# Varying a minibinder against D-aminoacyl-tRNA deacylase

A tryptophan on a loop was the most distinctive residue of this site on eukaryotic D-aminoacyl-tRNA deacylase, an enzyme that removes D-amino acids from mischarged tRNAs. Facing it was a 71-residue minibinder. Every structure and outcome described here was computed from a structural model, so the effects are plausible but unmeasured.

Target sequence: MKAIIQRVKSSSVTVEGEVISEIKQGLMCLIGIGRDDTKEDAEYITRKILNLRLWKNEDGTKNWDRSVQQMDYEILFVSQFTLFAQLKGNKQSYHLAMAPELSKQFYLDFLENAKKSYKPEKIKDGRFGAMMDVQLINDGPVTIQLDSKEK

Starting binder: SNDDNFQDIRLVYDYPGMDLEEALEAAGNRFERNLEQLRGLAKSAILTLDKKDGRFRAVMDYYAPRSLSLN

Structure prediction before any mutation:
Amino acid sequence: MKAIIQRVKSSSVTVEGEVISEIKQGLMCLIGIGRDDTKEDAEYITRKILNLRLWKNEDGTKNWDRSVQQMDYEILFVSQFTLFAQLKGNKQSYHLAMAPELSKQFYLDFLENAKKSYKPEKIKDGRFGAMMDVQLINDGPVTIQLDSKEK
Amino acid sequence: SNDDNFQDIRLVYDYPGMDLEEALEAAGNRFERNLEQLRGLAKSAILTLDKKDGRFRAVMDYYAPRSLSLN
């Protein structure tokens, strides 16, 4: 399971001209689900996203001290199968991505577990399989790439 | 977008034998020290951390005055 984690001042998802979800400060996370992913992979990704220390402490004296949970910030998840893109010449292949009929339920289970592990009201998502406009203001930028198969 | 007095600086650090939390702390601290060496004059600064070749790798991209350098 792959994640691209971006520290943001704000982020939103627009589908067909309507804003369907948005966050203020927190994380925007692109999530890619691989064909061999299990519940353990999803739990690893959730645990890392919730606990990575990406913000200053309360008085600003220590950098890289506070997690998204400790800041009580929001998380926007966006499903992105193209994180499994394989290049063959100038063409892309996605054969390592989980099939859409399986990956939707896997993603919904992942989101439910993230809500239980953190707070339901702090977890936002896009629309699985939709054409989404994802807007963000980077805080940094700071980008962390995770692969549950390469711990 | 380029100011003639500014340059792109790319630094790559490997963190062999570290887990993600250790590598992020080390990379984060290096990232901040580099910003201090740039005297807060960087127009942009980007930290990317991923796992490459069995180890964590940080890429740090700065857009900063040509008169400054990093070690």
């Amino acid at each position: 399971m792959k994640a691209i984690i971006q520290r943001v001042k704000s982020s939103s998802v627009t589908v067909e001209g309507e804003v369907i979800s948005e966050i203020k400060q927190g994380l925007m996370c692109l999530i890619g689900i691989g064909r061999d992913d299990t519940k353990e992979d999803a739990e690893y990704i959730t645990r890392k996203i919730l606990n990575l220390r990406l913000w200053k402490n309360e008085d600003g004296t220590k950098n890289w001290d506070r997690s998204v949970q400790q800041m009580d910030y929001e998380i926007l998840f966006v499903s992105q199968f193209t994180l499994f893109a394989q290049l063959k010449g100038n063409k892309q292949s996605y054969h390592l991505a989980m099939a859409p009929e399986l990956s939707k339920q896997f993603y919904l289970d992942f989101l439910e577990n993230a809500k239980k592990s953190y707070k339901p009201e702090k977890i936002k998502d896009g629309r699985f399989g939709a054409m989404m406009d994802v807007q963000l203001i980077n805080d940094g930028p700071v980008t962390i790439q995770l692969d549950s198969k390469e711990k | 977008s380029n100011d003639d007095n500014f340059q792109d600086i790319r630094l790559v650090y490997d963190y062999p034998g570290m887990d993600l939390e250790e590598a992020l702390e080390a990379a984060g601290n290096r990232f901040e020290r580099n910003l201090e060496q740039l005297r807060g004059l960087a127009k942009s600064a980007i930290l990317t951390l991923d796992k490459k070749d069995g180890r964590f790798r940080a890429v740090m991209d700065y857009y900063a005055p040509r008169s400054l350098s990093l070690n």

The binder's first helix lay against that tryptophan, W64, and the target's K48, L52 and L54. Its second strand paired with the target's backbone between P141 and Q145. Each mutant was made from the best design so far and compared with it.

1. Binder K51, on the second strand, rested against target E150 and K151 and hydrogen bonded to their backbone. The change K51->R was made, and predicted binding stayed about the same. Arginine, also long and positively charged, made the same contacts, which probably explains the tie. Lysine was kept.

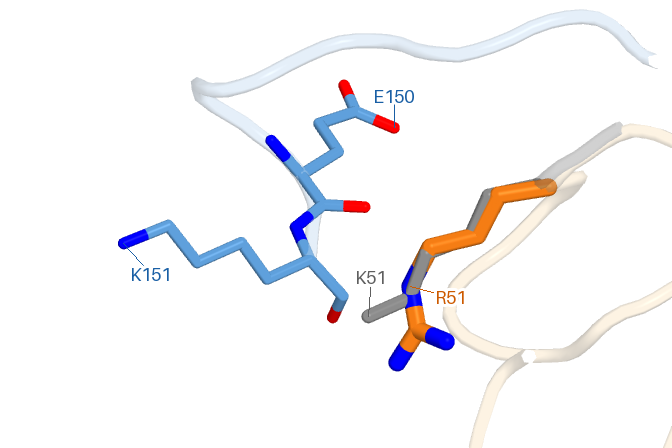
K51->R beside target E150 and K151, with the old side chain in gray, the new one in orange and target residues in blue. Only one of the repeated predictions is pictured each time, with dashes for its possible hydrogen bonds; only those that persist from model to model count as bonds in the text.

2. Binder E21, on the first helix, leaned on target K48 and formed a salt bridge with it. The mutant E21->W showed a predicted loss of affinity and was set aside. The model could not place it reliably, but tryptophan has no charge to offer a lysine, so the missing salt bridge was a likely cause.

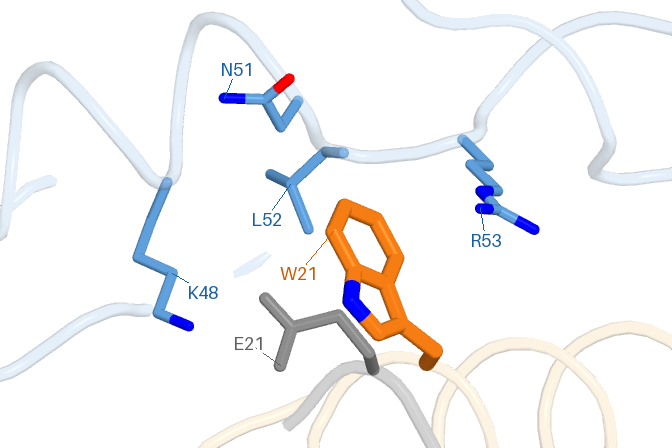
E21->W with target K48, N51, L52 and R53.

3. K51->Y put an aromatic ring in place of the binder lysine that reached target E150 and K151. The expected effect on affinity was detrimental, and lysine stayed. No dependable pose emerged. Since arginine had been tolerated, this position may prefer a flexible, positive side chain near the acidic E150.

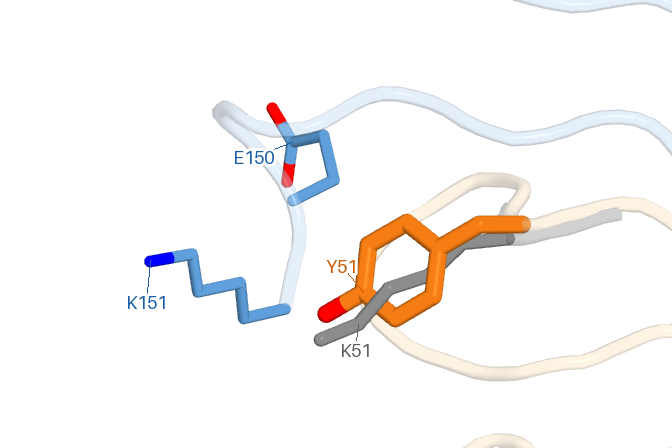
K51->Y with target E150 and K151.

4. Binder I46, on the second strand, sat against target P141. Introducing I46->F left predicted affinity about where it was, so the change was not kept. Phenylalanine touched the same proline, and its extra hydrophobic surface apparently added nothing.

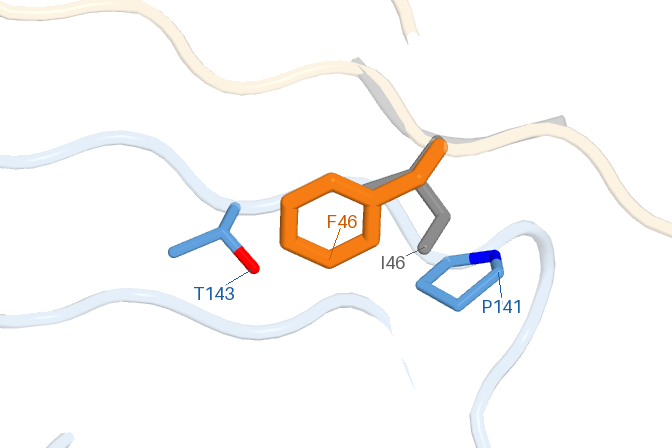
I46->F with target P141 and T143.

5. Binder L24, on the first helix, nestled against target L52 and L54. With the change L24->Q, predicted binding declined, and leucine was retained. The new contacts were uncertain, but a polar amide was probably a poor partner for two leucine side chains.

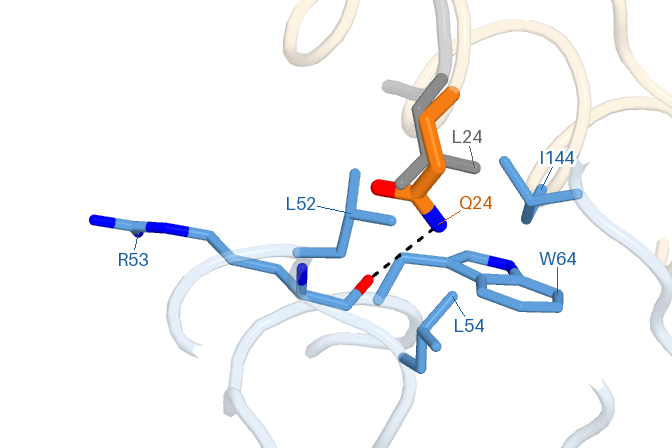
L24->Q with target L52, R53, L54, W64 and I144.

6. Further along the helix, binder E32 touched target N63 and W64 and hydrogen bonded to the tryptophan. The mutant E32->M lost predicted affinity and was dropped. Its placement was unresolved. Methionine has a similar reach but is a poor hydrogen bond acceptor, which suggested that the polar tip of glutamate mattered.

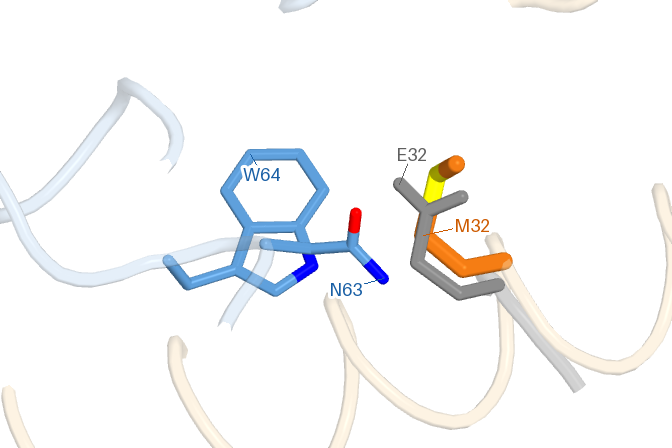
E32->M with target N63 and W64.

7. E21->D shortened the binder's salt bridge partner for target K48 by one carbon. The modelled effect on affinity was unfavorable, so glutamate remained. There was no trustworthy structure to inspect, but charge alone seemed insufficient, perhaps because aspartate could not reach the lysine as well.

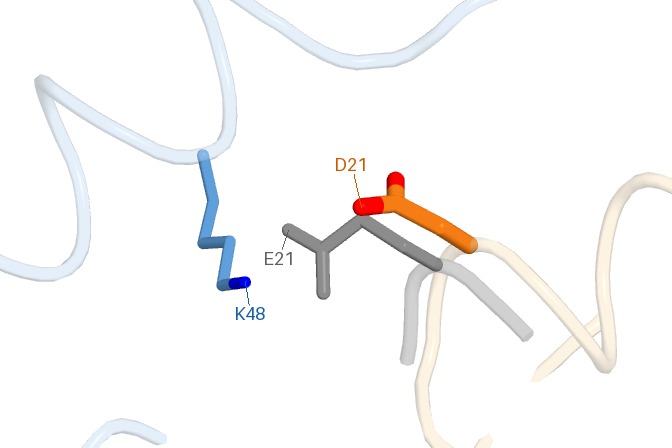
E21->D with target K48.

8. L24->Y placed a large ring where the binder's leucine had met target L52 and L54. Introducing it sharply lowered predicted affinity, and it was discarded. The model did not settle on a binding mode. Tyrosine may have been too bulky for this patch, and its hydroxyl hard to bury.

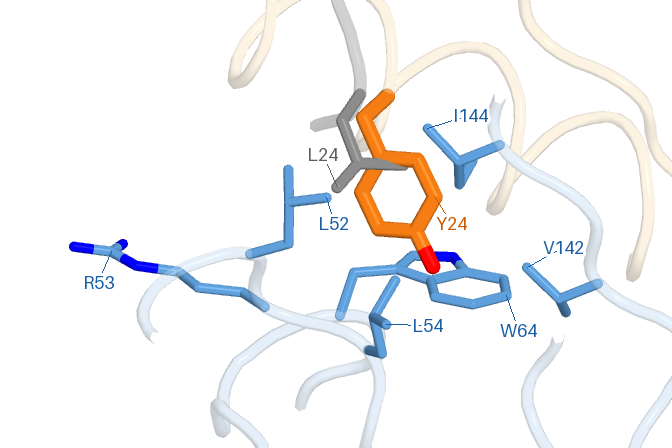
L24->Y with target L52, R53, L54, W64, V142 and I144.

9. The change E32->W replaced the binder glutamate that lay against target N63 and hydrogen bonded to W64. The outcome was a steep decline in predicted binding, and glutamate stayed. Although the pose was unreliable, tryptophan plausibly both removed the hydrogen bond acceptor and crowded the loop.

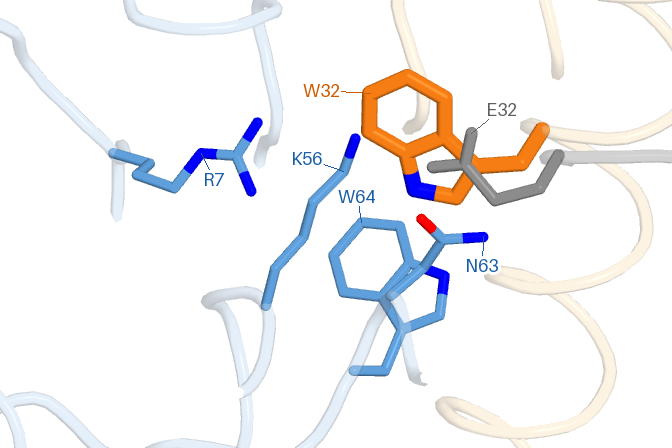
E32->W with target R7, K56, N63 and W64.

10. L24->D brought a short, acidic side chain to the binder position facing target L52 and L54. This mutant suffered a large predicted loss of affinity and was not kept. Its contacts could not be established, but burying a charge among leucines is generally costly. Together with glutamine and tyrosine, it pointed to a need for a nonpolar residue of moderate size.

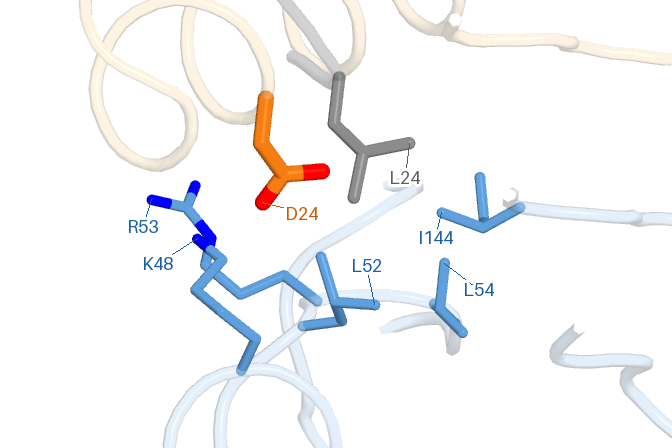
L24->D with target K48, L52, R53, L54 and I144.

11. Binder L49 made backbone hydrogen bonds with target T143 and Q145 while resting on I144 between them. The predicted effect of L49->N on affinity was strongly detrimental, so leucine remained. No convincing complex was obtained. Asparagine is polar and less suited to strands, so it may have weakened both the hydrophobic contact and the pairing.

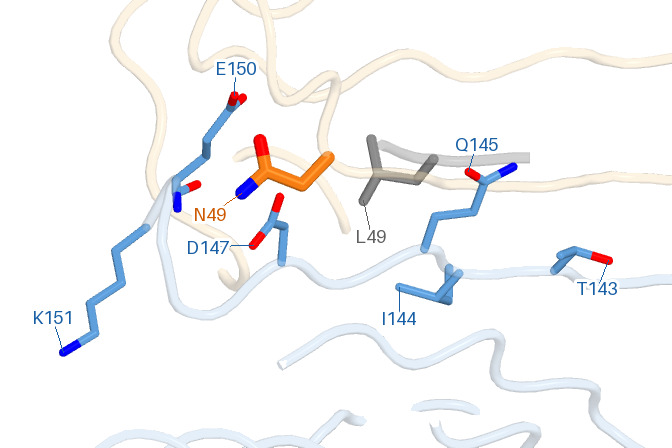
L49->N laid onto the earlier design's pose, with target T143, I144, Q145, D147, E150 and K151.

12. Binder L47 paired with the backbone of target P141 and T143 and pressed against W64. Introducing L47->Y greatly lowered predicted affinity, and the mutant was set aside. Its arrangement on the target was uncertain, but there was probably too little room for tyrosine between the paired strands and the tryptophan.

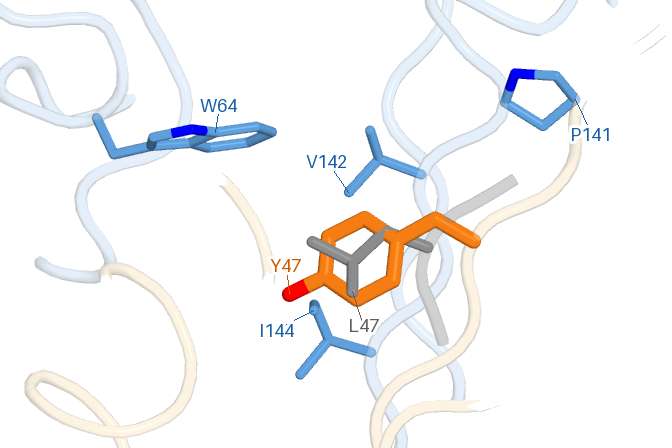
L47->Y with target W64, P141, V142 and I144.

13. Binder L20, on the first helix, touched target K48, L52 and L146. The change L20->V was made, and predicted binding improved. Valine kept those contacts, while binder L24 now also reached target W64. The smaller side chain may have let the helix settle more snugly. This became the best design so far.

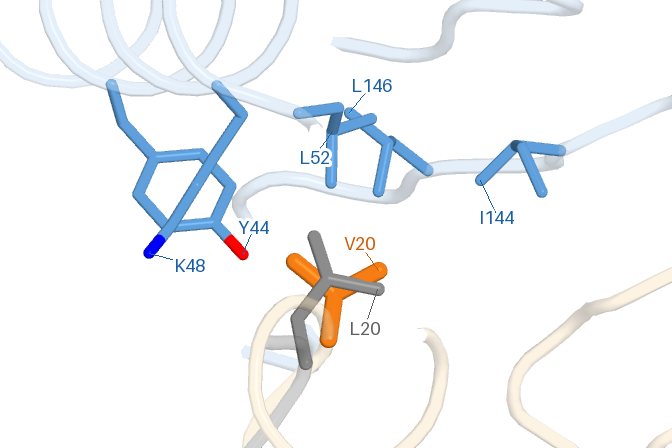
L20->V with target Y44, K48, L52, I144 and L146.

14. Binder D50, on the second strand, lay against target Q145. The mutant D50->F showed a large predicted gain in affinity, and F50 was carried forward with V20. Its partner was still Q145, so the contacts alone did not explain the gain. The ring may have covered the glutamine more fully, and phenylalanine generally suits a strand better than aspartate does.

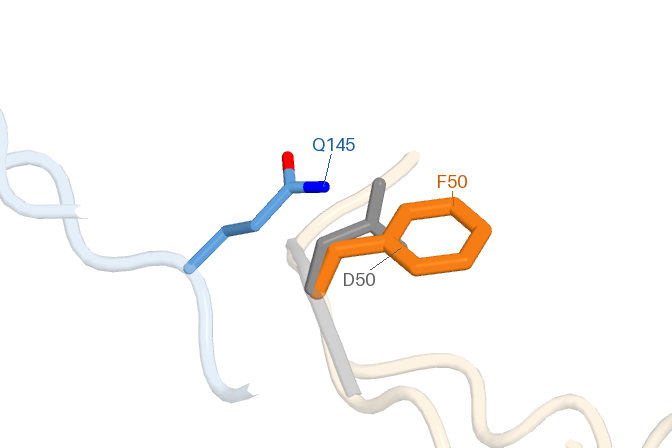
D50->F with target Q145.

15. E32->D shortened the binder's acidic side chain at target N63 and W64. The expected effect on affinity was severely detrimental, and the change was dropped. Aspartate touched and hydrogen bonded to both residues, and binder E25 gained a salt bridge with target K62, but binder F31 lost contact with W64. The shorter side chain may have shifted the helix, trading valuable aromatic packing for polar contacts.

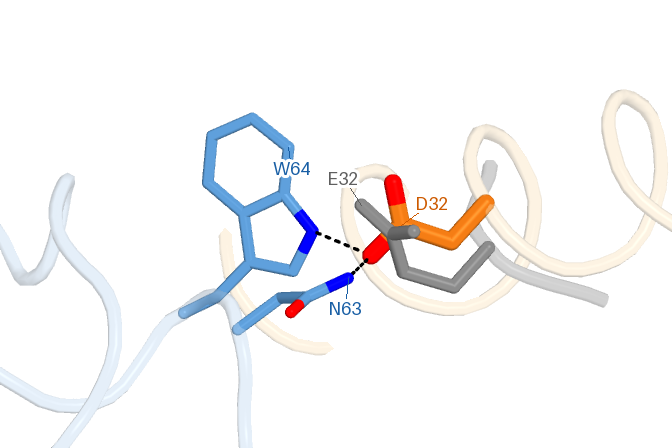
E32->D with target N63 and W64.

16. I46->S put a small, polar residue where the binder's isoleucine had met target P141. Introducing it raised predicted affinity, and S46 joined V20 and F50 in the best design so far. Serine still touched the proline, leaving no obvious explanation in the contacts. Given the tie with phenylalanine, hydrophobic bulk seemed unnecessary here.

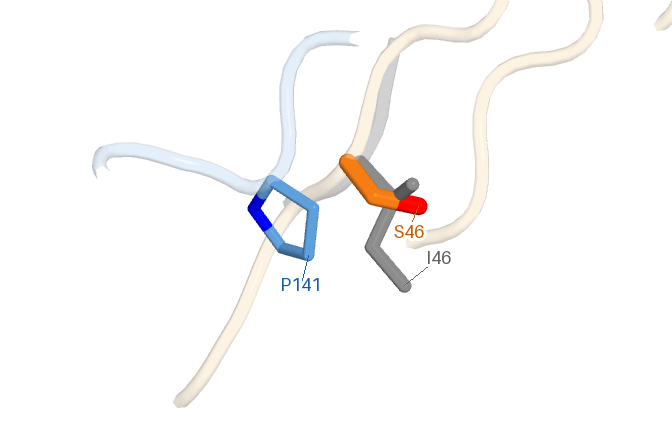
I46->S with target P141.

17. Binder A45, on the second strand, only grazed target G140 and P141. After the change A45->V, predicted binding declined, so alanine was kept. Valine was just as peripheral, and binder E32 gained a hydrogen bond to target N63. These contacts did not account for the decline.

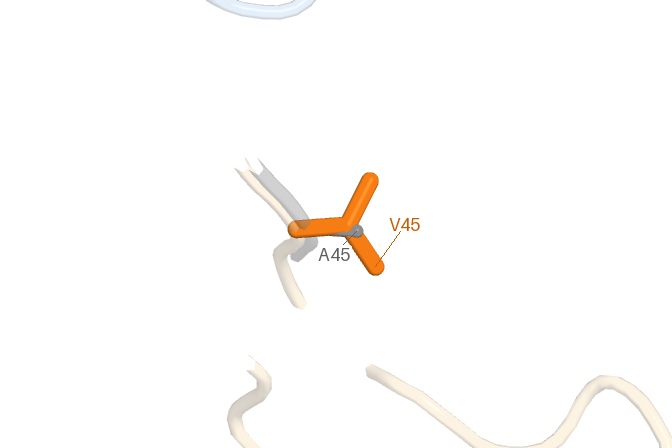
A45->V, with no target residue close enough to be drawn.

18. L49->H replaced the binder leucine that lay on target I144 and paired with T143 and Q145. The mutant showed a large predicted loss of affinity and was discarded. Histidine preserved those local contacts, but binder V20 lost target L146, and binder L24 lost target L54 and W64. The polar ring probably fitted this hydrophobic spot poorly and nudged the helix away.

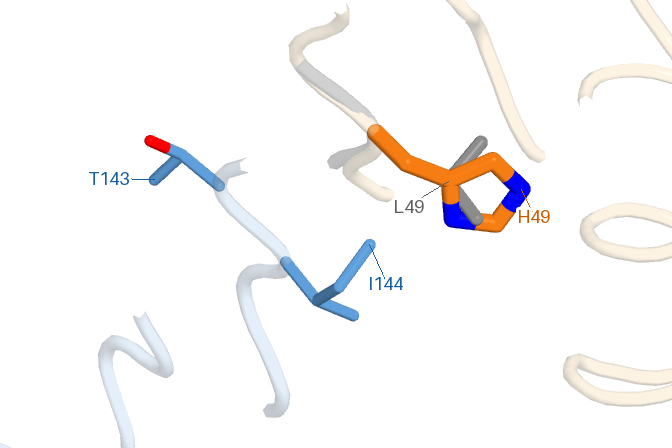
L49->H with target T143 and I144.

The best design overall combined L20->V, I46->S and D50->F. It had a confidently modelled interface and was predicted to bind far better than the start.

Final binder: SNDDNFQDIRLVYDYPGMDVEEALEAAGNRFERNLEQLRGLAKSASLTLFKKDGRFRAVMDYYAPRSLSLN

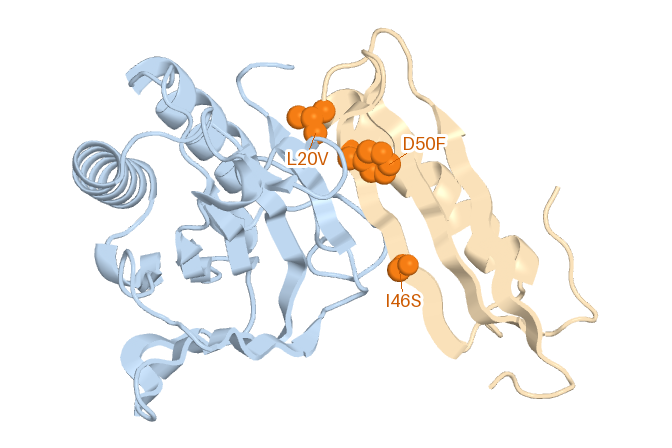
The final complex, with the target in pale blue, the binder in pale orange and side chains that differ from the start as orange spheres.

The predictions favored a binder that pairs a strand with the target's backbone from P141 to Q145 and surrounds target W64, here with binder L24, G28, F31, E32 and L47. Leucine was preferred at binder positions 24, 47 and 49, where every polar, charged or aromatic replacement tried did worse. Glutamate was preferred at position 21, facing target K48, and at position 32, facing W64. Both its length and its carboxylate appeared to matter.

Around that core, the predictions favored valine at binder position 20, alanine at 45, serine at 46, phenylalanine at 50, and lysine or arginine at 51. They argued against shortening the two glutamates, adding bulk or polarity at the core leucines, and gaining polar contacts at the expense of packing around the target's tryptophan.